The target was the cell division protein ZapA, from Pseudomonadota.

Target sequence: MGQVTVTLNGRTYRLRCDDGEEQRLLALADYVREKVDGLVREFGQIGEDRLLLMACLLLSDELFECREQLLHGGRRPDYRDAAGGSSDRVRSAAR

Starting minibinder: MGRREAVKRAGREVFRRLQRAAGRRNPVRAALYFLNFLAFLEEVDRRPDEEVERYRRIYQRRLRAPAEENPEFAEVIEELRRQ

A model of the two together, with the target as the first chain:
């Protein structure tokens, strides 16, 4: 049984995992941490629950955008900004 | 109107303008502004009366940085400068 420790916005979480999955879990946690750190930089310390909810909304939006692109047939991705993409949001240049 | 309530009203006006600018094209950003505004209200309620105006200025200053990076908010920023 593996275990990793994640520190996110000053709070520590202990997570258990199967042996050999530690690196993947740490990479996932790092992605979440980067979202939270950006939100703290932009909005300040507005509460752990709010920051995590905001991070979840950002991640869900990324997920829905990825799912939409997959449903449109797997064209060679052009993630650079082109006017009139499927999203006008502050997402990556692939819009 | 007391100082605390005037501070809340000023913050609400800032939030409403940003949410309207974001909501038609970026509902995720609109939700983020709403959650941030709820945190602002709680903090104003928690702080002593002599600190609430200073805190309102911090709140507005943070919002200006993201708005400057997003041109669709330029009119909101200009309006805030006039207030």
């Amino acid at each position: 049984m593996g275990q990793v420790t994640v520190t996110l916005n000053g709070r520590t979480y202990r997570l258990r995992c199967d042996d050999g999955e530690e690196q993947r879990l740490l990479a996932l946690a790092d992605y979440v941490r980067e979202k939270v750190d950006g939100l703290v930089r932009e909005f300040g310390q507005i509460g752990e629950d709010r920051l995590l909810l905001m991070a979840c909304l950002l991640l869900s939006d990324e997920l829905f955008e990825c799912r939409e692109q997959l449903l449109h047939g797997g064209r060679r991705p052009d993630y650079r900004d082109a006017a009139g993409g499927s999203s006008d949001r502050v997402r990556s240049a692939a819009r | 109107m007391g100082r605390r309530e005037a501070v809340k009203r000023a913050g609400r006006e800032v939030f409403r303008r940003l949410q309207r600018a974001a909501g038609r094209r970026n509902p995720v950003r609109a939700a983020l502004y709403f959650l941030n505004f709820l945190a602002f209200l709680e903090e104003v309620d928690r702080r002593p009366d002599e600190e609430v105006e200073r805190y309102r200025r911090i709140y507005q200053r943070r919002l200006r940085a993201p708005a400057e990076e997003n041109p669709e908010f330029a009119e909101v920023i200009e309006e805030l400068r006039r207030q």

Every structure and every change in binding described here came from a computational model judging predicted interfaces, and none was measured.

The first mutant combined A31V, L38F, A39Y and R62F, and was flagged for a large drop in predicted affinity. The binder's A39 had rested against the target's I46 and R50, and its R62 against the target's F43 and G44, while binder residues A31 and L38 only grazed the surface. The mutant had no reliable modelled pose. The added bulk may have crowded the interface, though no single replacement could be blamed.

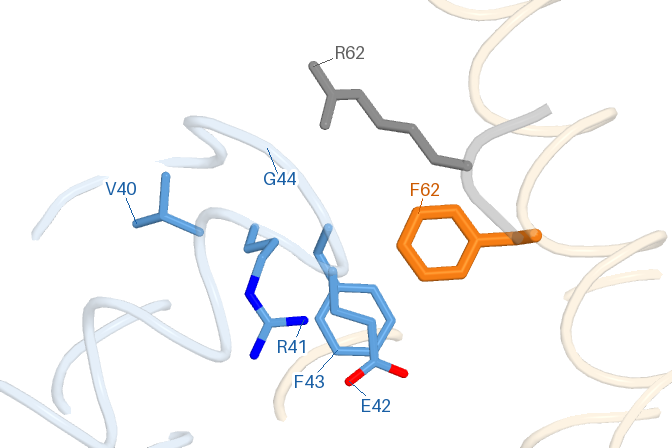
R62F overlaid on the earlier pose near target residues E42, F43 and G44, with the old side chain gray, the new one orange and the target's residues blue. Dashes in these pictures mark polar contacts in a single prediction; the text counts only contacts that most of the models share.

As a result of Y33F and R62A, predicted affinity fell sharply, and the model could not place the binder with confidence. Both original side chains had leaned on the target's F43. Y33F removed only a hydroxyl, whereas R62A removed most of a long side chain, so lost packing around that target ring was a plausible cause.

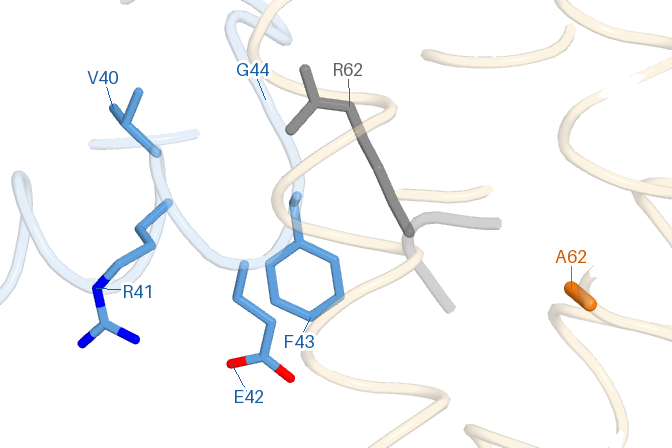
R62A overlaid on the earlier pose near target residues E42, F43 and G44.

Next to the baseline, still the starting design, the L35Y and N36Y mutant was predicted to bind far worse. On the binder's second helix, L35 had fitted against the target's L53 and M54, and N36 against the target's F43. No convincing pose emerged, perhaps because adjacent tyrosines were too large for this stretch.

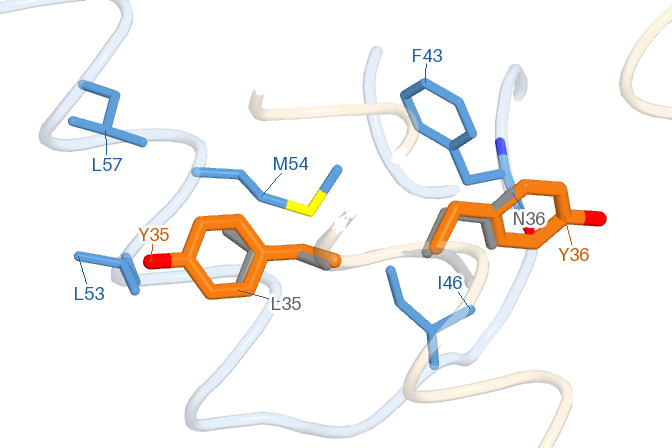
L35Y and N36Y overlaid on the earlier pose near target residues F43, L53 and M54.

The mutant carrying R25E, R29L and E42D showed a steep decline in computed affinity and had no dependable pose. The binder's R29 had formed a salt bridge with the target's E42, and the binder's own E42 had formed one with the target's R50. Leucine cannot make such a pair, and aspartate keeps the charge with less reach, so both bridges may have suffered. The binder's loop residue R25 had no stable contact to lose.

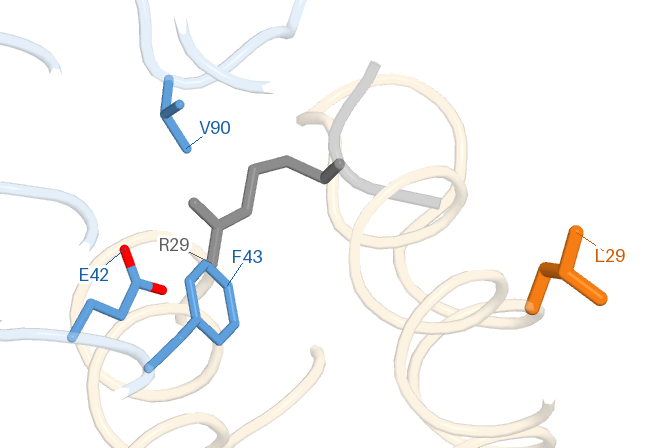
R29L overlaid on the earlier pose near target residues E42 and F43.

With R16E, N26H and N36A, predicted affinity increased. Of these binder positions, only 36 touched the target, and alanine kept the contact with the target's F43. The binder's Y33 also gained a hydrogen bond to the target's E42, and its L35 began packing against the target's R50. A small nonpolar side chain may have let the helix settle better against the aromatic ring, although N36A was not tested alone. This mutant became the baseline.

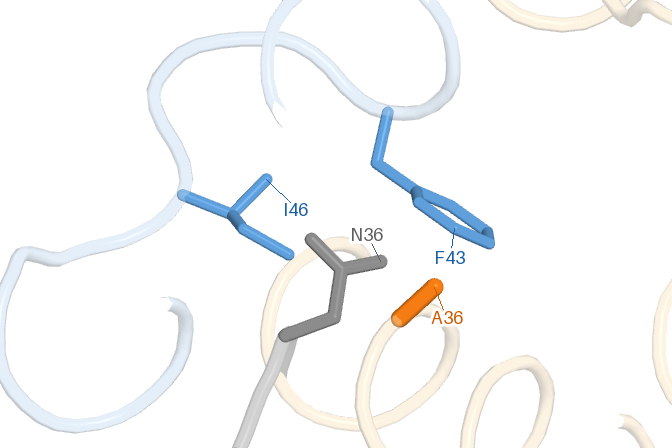
N36A beside target residues F43 and I46.

Against that new baseline, the H26R, R29E, Y33L and A39G mutant was expected to bind much more weakly. The binder shifted, and its R26 found a salt bridge with the target's D61, but the bridge from position 29 vanished, as expected for a glutamate facing the target's E42. The binder's L33 lost the tyrosine's hydrogen bond and only brushed the target's F43, which binder L32 also left. Its G39 scarcely reached the target's I46 and R50. The new charge pair apparently could not cover these losses.

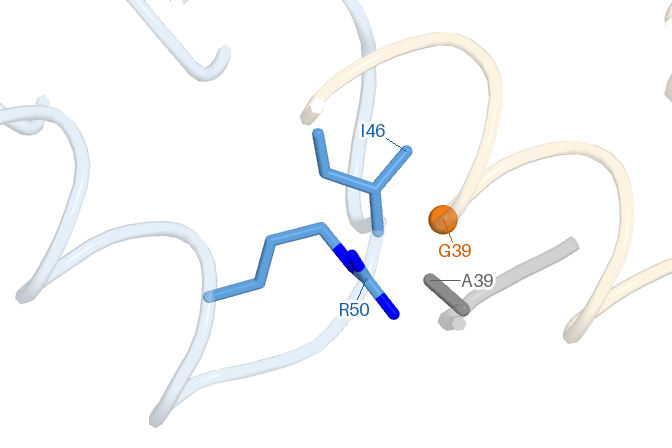
A39G beside target residues I46 and R50.

A mutant with G23R, L38E, Q60L and L80V registered a rise in predicted affinity and took over as the baseline. The binder's E38 only skimmed the target's R50, as leucine had, and the other replacements made no lasting contact. Elsewhere, binder Y59 gained a hydrogen bond to the backbone of target F43 and packed against target I46. Binder R64 made a backbone-to-backbone hydrogen bond with target E42, while binder P66 loosened from that residue. An acid near the target's R50 might have helped electrostatically, but the contacts did not reveal which replacement mattered.

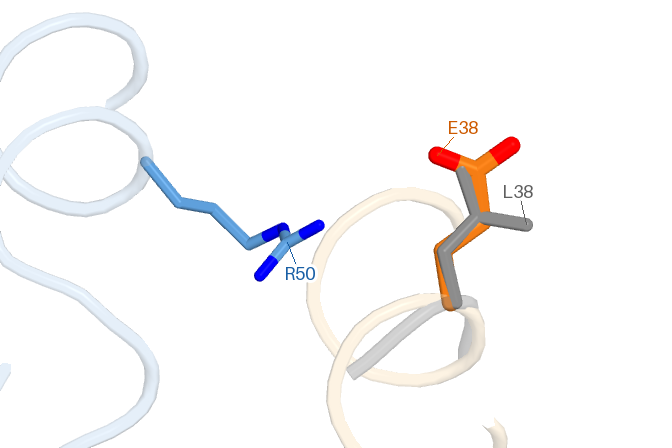
L38E beside the target's R50.

Introducing R29G, L35Y, A36Y and R64L cut predicted affinity heavily and left the pose uncertain. Glycine removed the side chain that paired with the target's E42, and the binder's R64 had bonded to that residue through its backbone. The tyrosines again occupied positions facing the target's F43, R50, L53 and M54. Their second appearance in a poor mutant was consistent with limited room there.

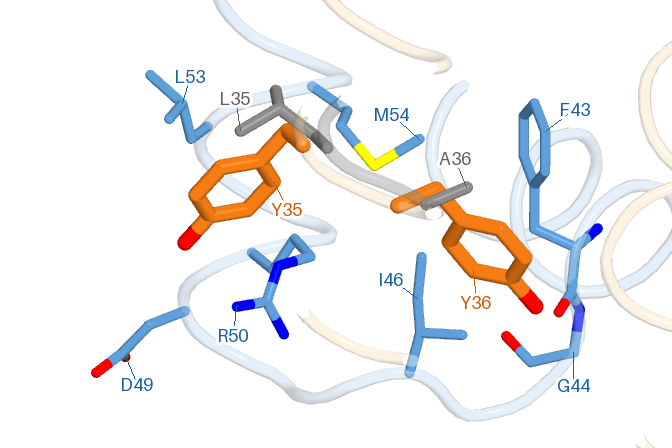
L35Y and A36Y overlaid on the earlier pose near target residues F43, R50, L53 and M54.

Compared with the baseline, the R4K and P66S mutant was predicted to bind better, and both replacements were carried forward. Binder position 4 stayed clear of the target. On the binder's third helix, S66 packed against the target's E42, which proline had only grazed, and R62 joined it there. In exchange, binder Y59 left the target's I46, and binder R64 lost its backbone bond. Removing the rigid proline may have let this helix adjust, though that effect was not isolated.

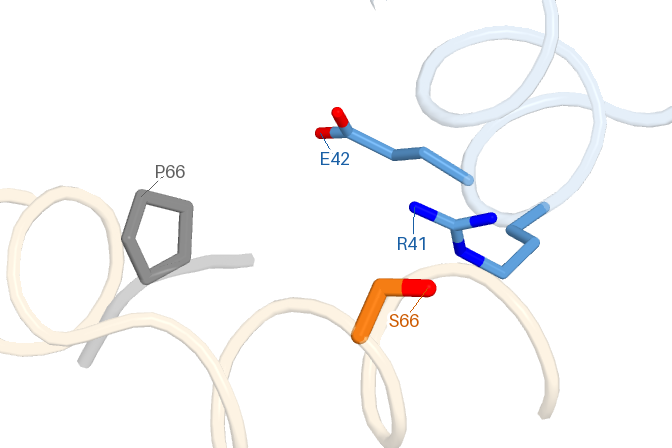
P66S near target residues R41 and E42, with the old binder overlaid on the new pose.

The pairing of R29N and Y59F was marked down in predicted affinity. Asparagine, short and neutral, no longer reached the target's E42, and phenylalanine lacked the hydroxyl that could bond to the backbone of the target's F43. The binder moved, its H26 gaining a hydrogen bond to target D61 and its V28 slipping off target L58. Either lost polar contact could have accounted for the decline.

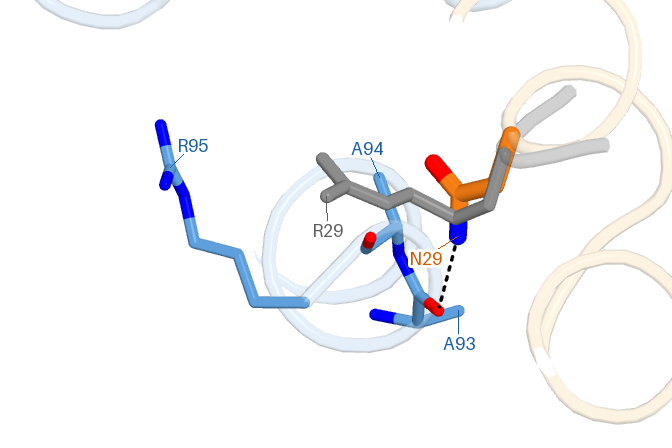
R29N near target residues A93, A94 and R95, with the old binder overlaid on the new pose.

After Y33N, E42P, R62Y and F73L, computed affinity decreased greatly, and no trustworthy pose remained. The binder's Y33 and R62 had both covered the target's F43, while its F73 had no steady contact. Proline at binder position 42 removed the charge that paired with the target's R50 and may also have distorted the helix.

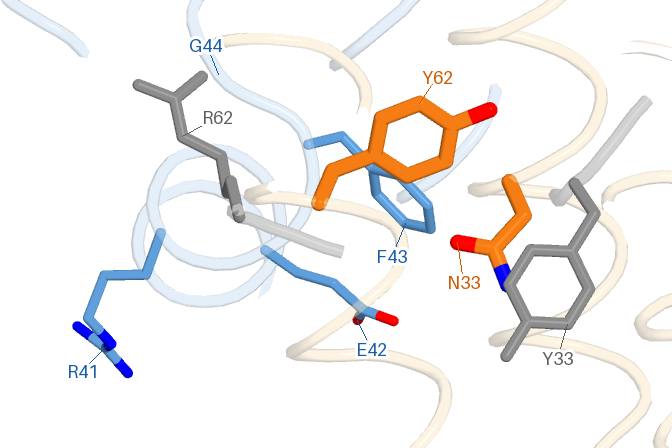
R62Y and Y33N overlaid on the earlier pose near target residues E42, F43 and G44.

Set beside the baseline, the R29Q and A74G mutant was modelled as a weaker binder. Glutamine still reached the target's E42, but offered a neutral hydrogen bond in place of a salt bridge. Since binder position 74 lay off the interface, this suggested that the charge itself was valuable, although glycine could also have loosened the binder's fourth helix.

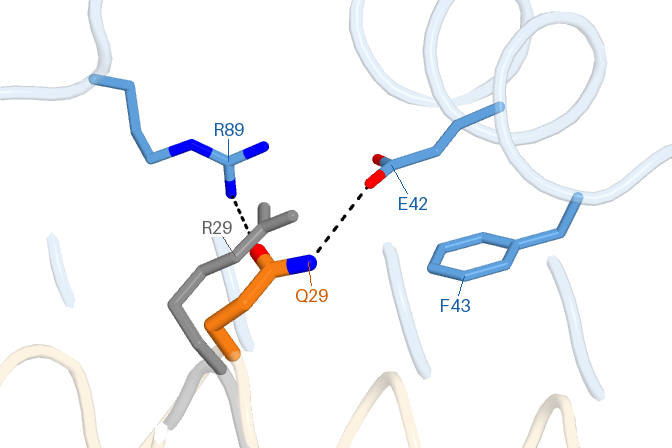
R29Q near target residues E42, F43 and R89, with the old binder overlaid on the new pose.

For the R17A and R24E mutant, predicted affinity came back about level, and the baseline was retained. Neither binder position, one in the first helix and one in the following loop, held a steady contact before or after. That probably explained why removing one charge and reversing another mattered so little.

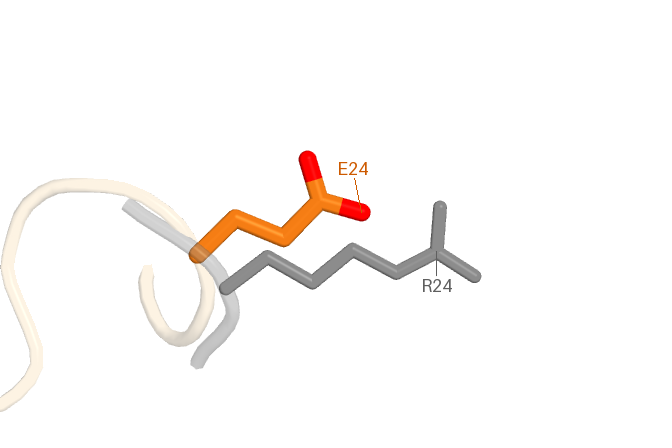
R24E, with the old binder overlaid on the new pose and no target residue close enough to show.

As a result of G11M, R29Q and D49E, predicted affinity dropped a long way. This time the binder's Q29 hardly met the target's E42. The pose shifted, and binder V28 lost target L58, although binder R62 gained a hydrogen bond to the backbone of target F43. Binder positions 11 and 49 stayed off the interface, so any part they played in the steeper fall was presumably indirect.

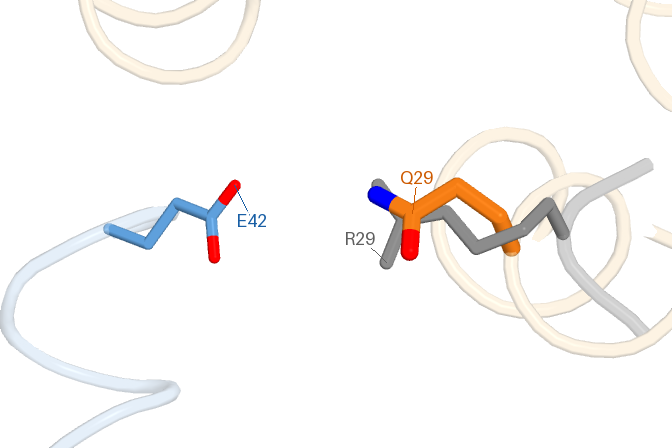
R29Q near the target's E42, with the old binder overlaid on the new pose.

Relative to the baseline, the V28K, Y33L and E42V mutant was predicted to bind far less well, and its placement was unreliable. The binder's V28 had nestled against the target's L57, L58 and D61. Lysine might in principle pair with that aspartate, but would also bring a charge up against the leucines. The other replacements removed the aromatic ring beside the target's F43 and the acid opposite the target's R50.

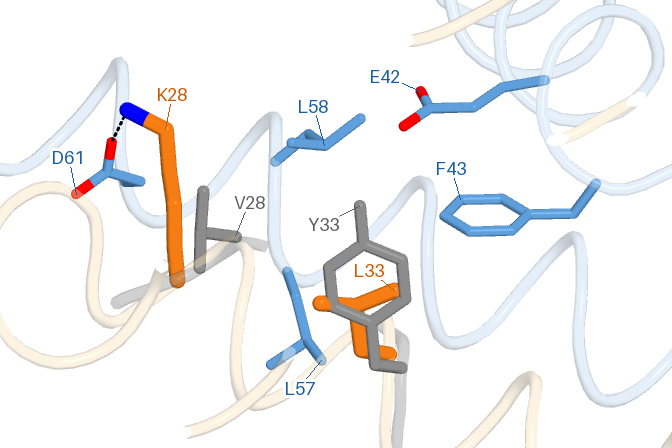
V28K and Y33L near target residues E42, F43, L57, L58 and D61.

The L32I and L63M mutant recorded a large loss of predicted affinity. The binder's I32 kept leucine's contacts with the target's F43, M54 and L58 and added L57. However, the pose moved, binder M63 failed to hold the target's F43 as leucine had, and binder R62 left the target's E42. Both replacements stayed hydrophobic, which suggested that side-chain shape mattered around this patch.

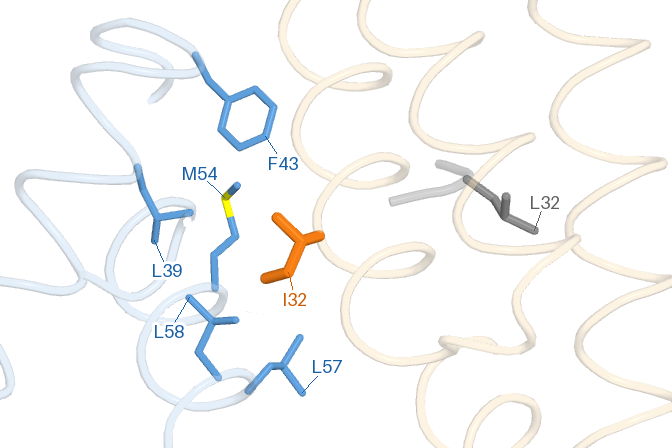
L32I near target residues F43, M54, L57 and L58, with the old binder overlaid on the new pose.

With R29K, Y33K, A36I and S66E, computed affinity fell drastically, and the model found no credible pose. Lysine preserved the charge at binder position 29, but with less reach. The target's F43 was offered a charged side chain in place of the binder's Y33 and a bulkier one in place of its A36, while binder E66 put an acid where serine had touched the target's E42. Any of these could have contributed.

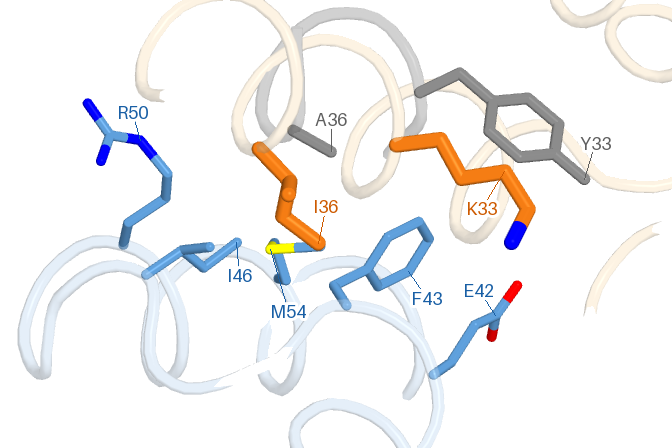
A36I and Y33K overlaid on the earlier pose near target residues E42, F43 and I46.

The best design overall was the baseline reached with R4K and P66S, which also carried R16E, G23R, N26H, N36A, L38E, Q60L and L80V. It had a confidently modelled interface and was predicted to bind far better than the starting design.

Final sequence: MGRKEAVKRAGREVFERLQRAARRRHPVRAALYFLAFEAFLEEVDRRPDEEVERYRRIYLRRLRASAEENPEFAEVIEEVRRQ

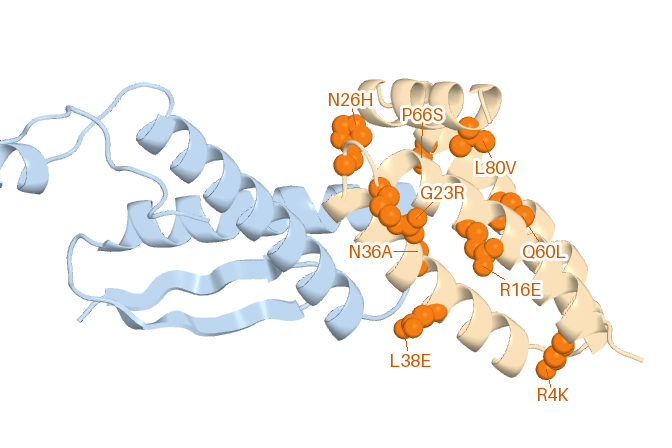
The whole final complex, with the target pale blue, the binder pale orange and side chains that differ from the start as orange spheres.

For this target, the predictions favored a binder that closely surrounded ZapA's F43. The binder's L32, Y33, A36, R62 and L63 packed against that residue, and its Y59 hydrogen-bonded to the backbone. Medium-sized aliphatic side chains, the binder's V28, L32 and L35, covered the hydrophobic patch of target residues L53, M54, L57 and L58. Small ones suited binder positions 36 and 39, with A39 fitting against the target's I46 and R50.

The predictions also favored complementary charges: arginine at binder position 29 for the target's E42, and glutamate at binder position 42 for the target's R50, with a small serine at binder position 66 beside the target's E42. They argued against bulky residues at binder positions 35, 36 and 39, lysine against the hydrophobic surface, disrupting either salt bridge, and even conservative swaps around the target's F43. Because replacements always came in groups, these preferences remained inferences about individual positions.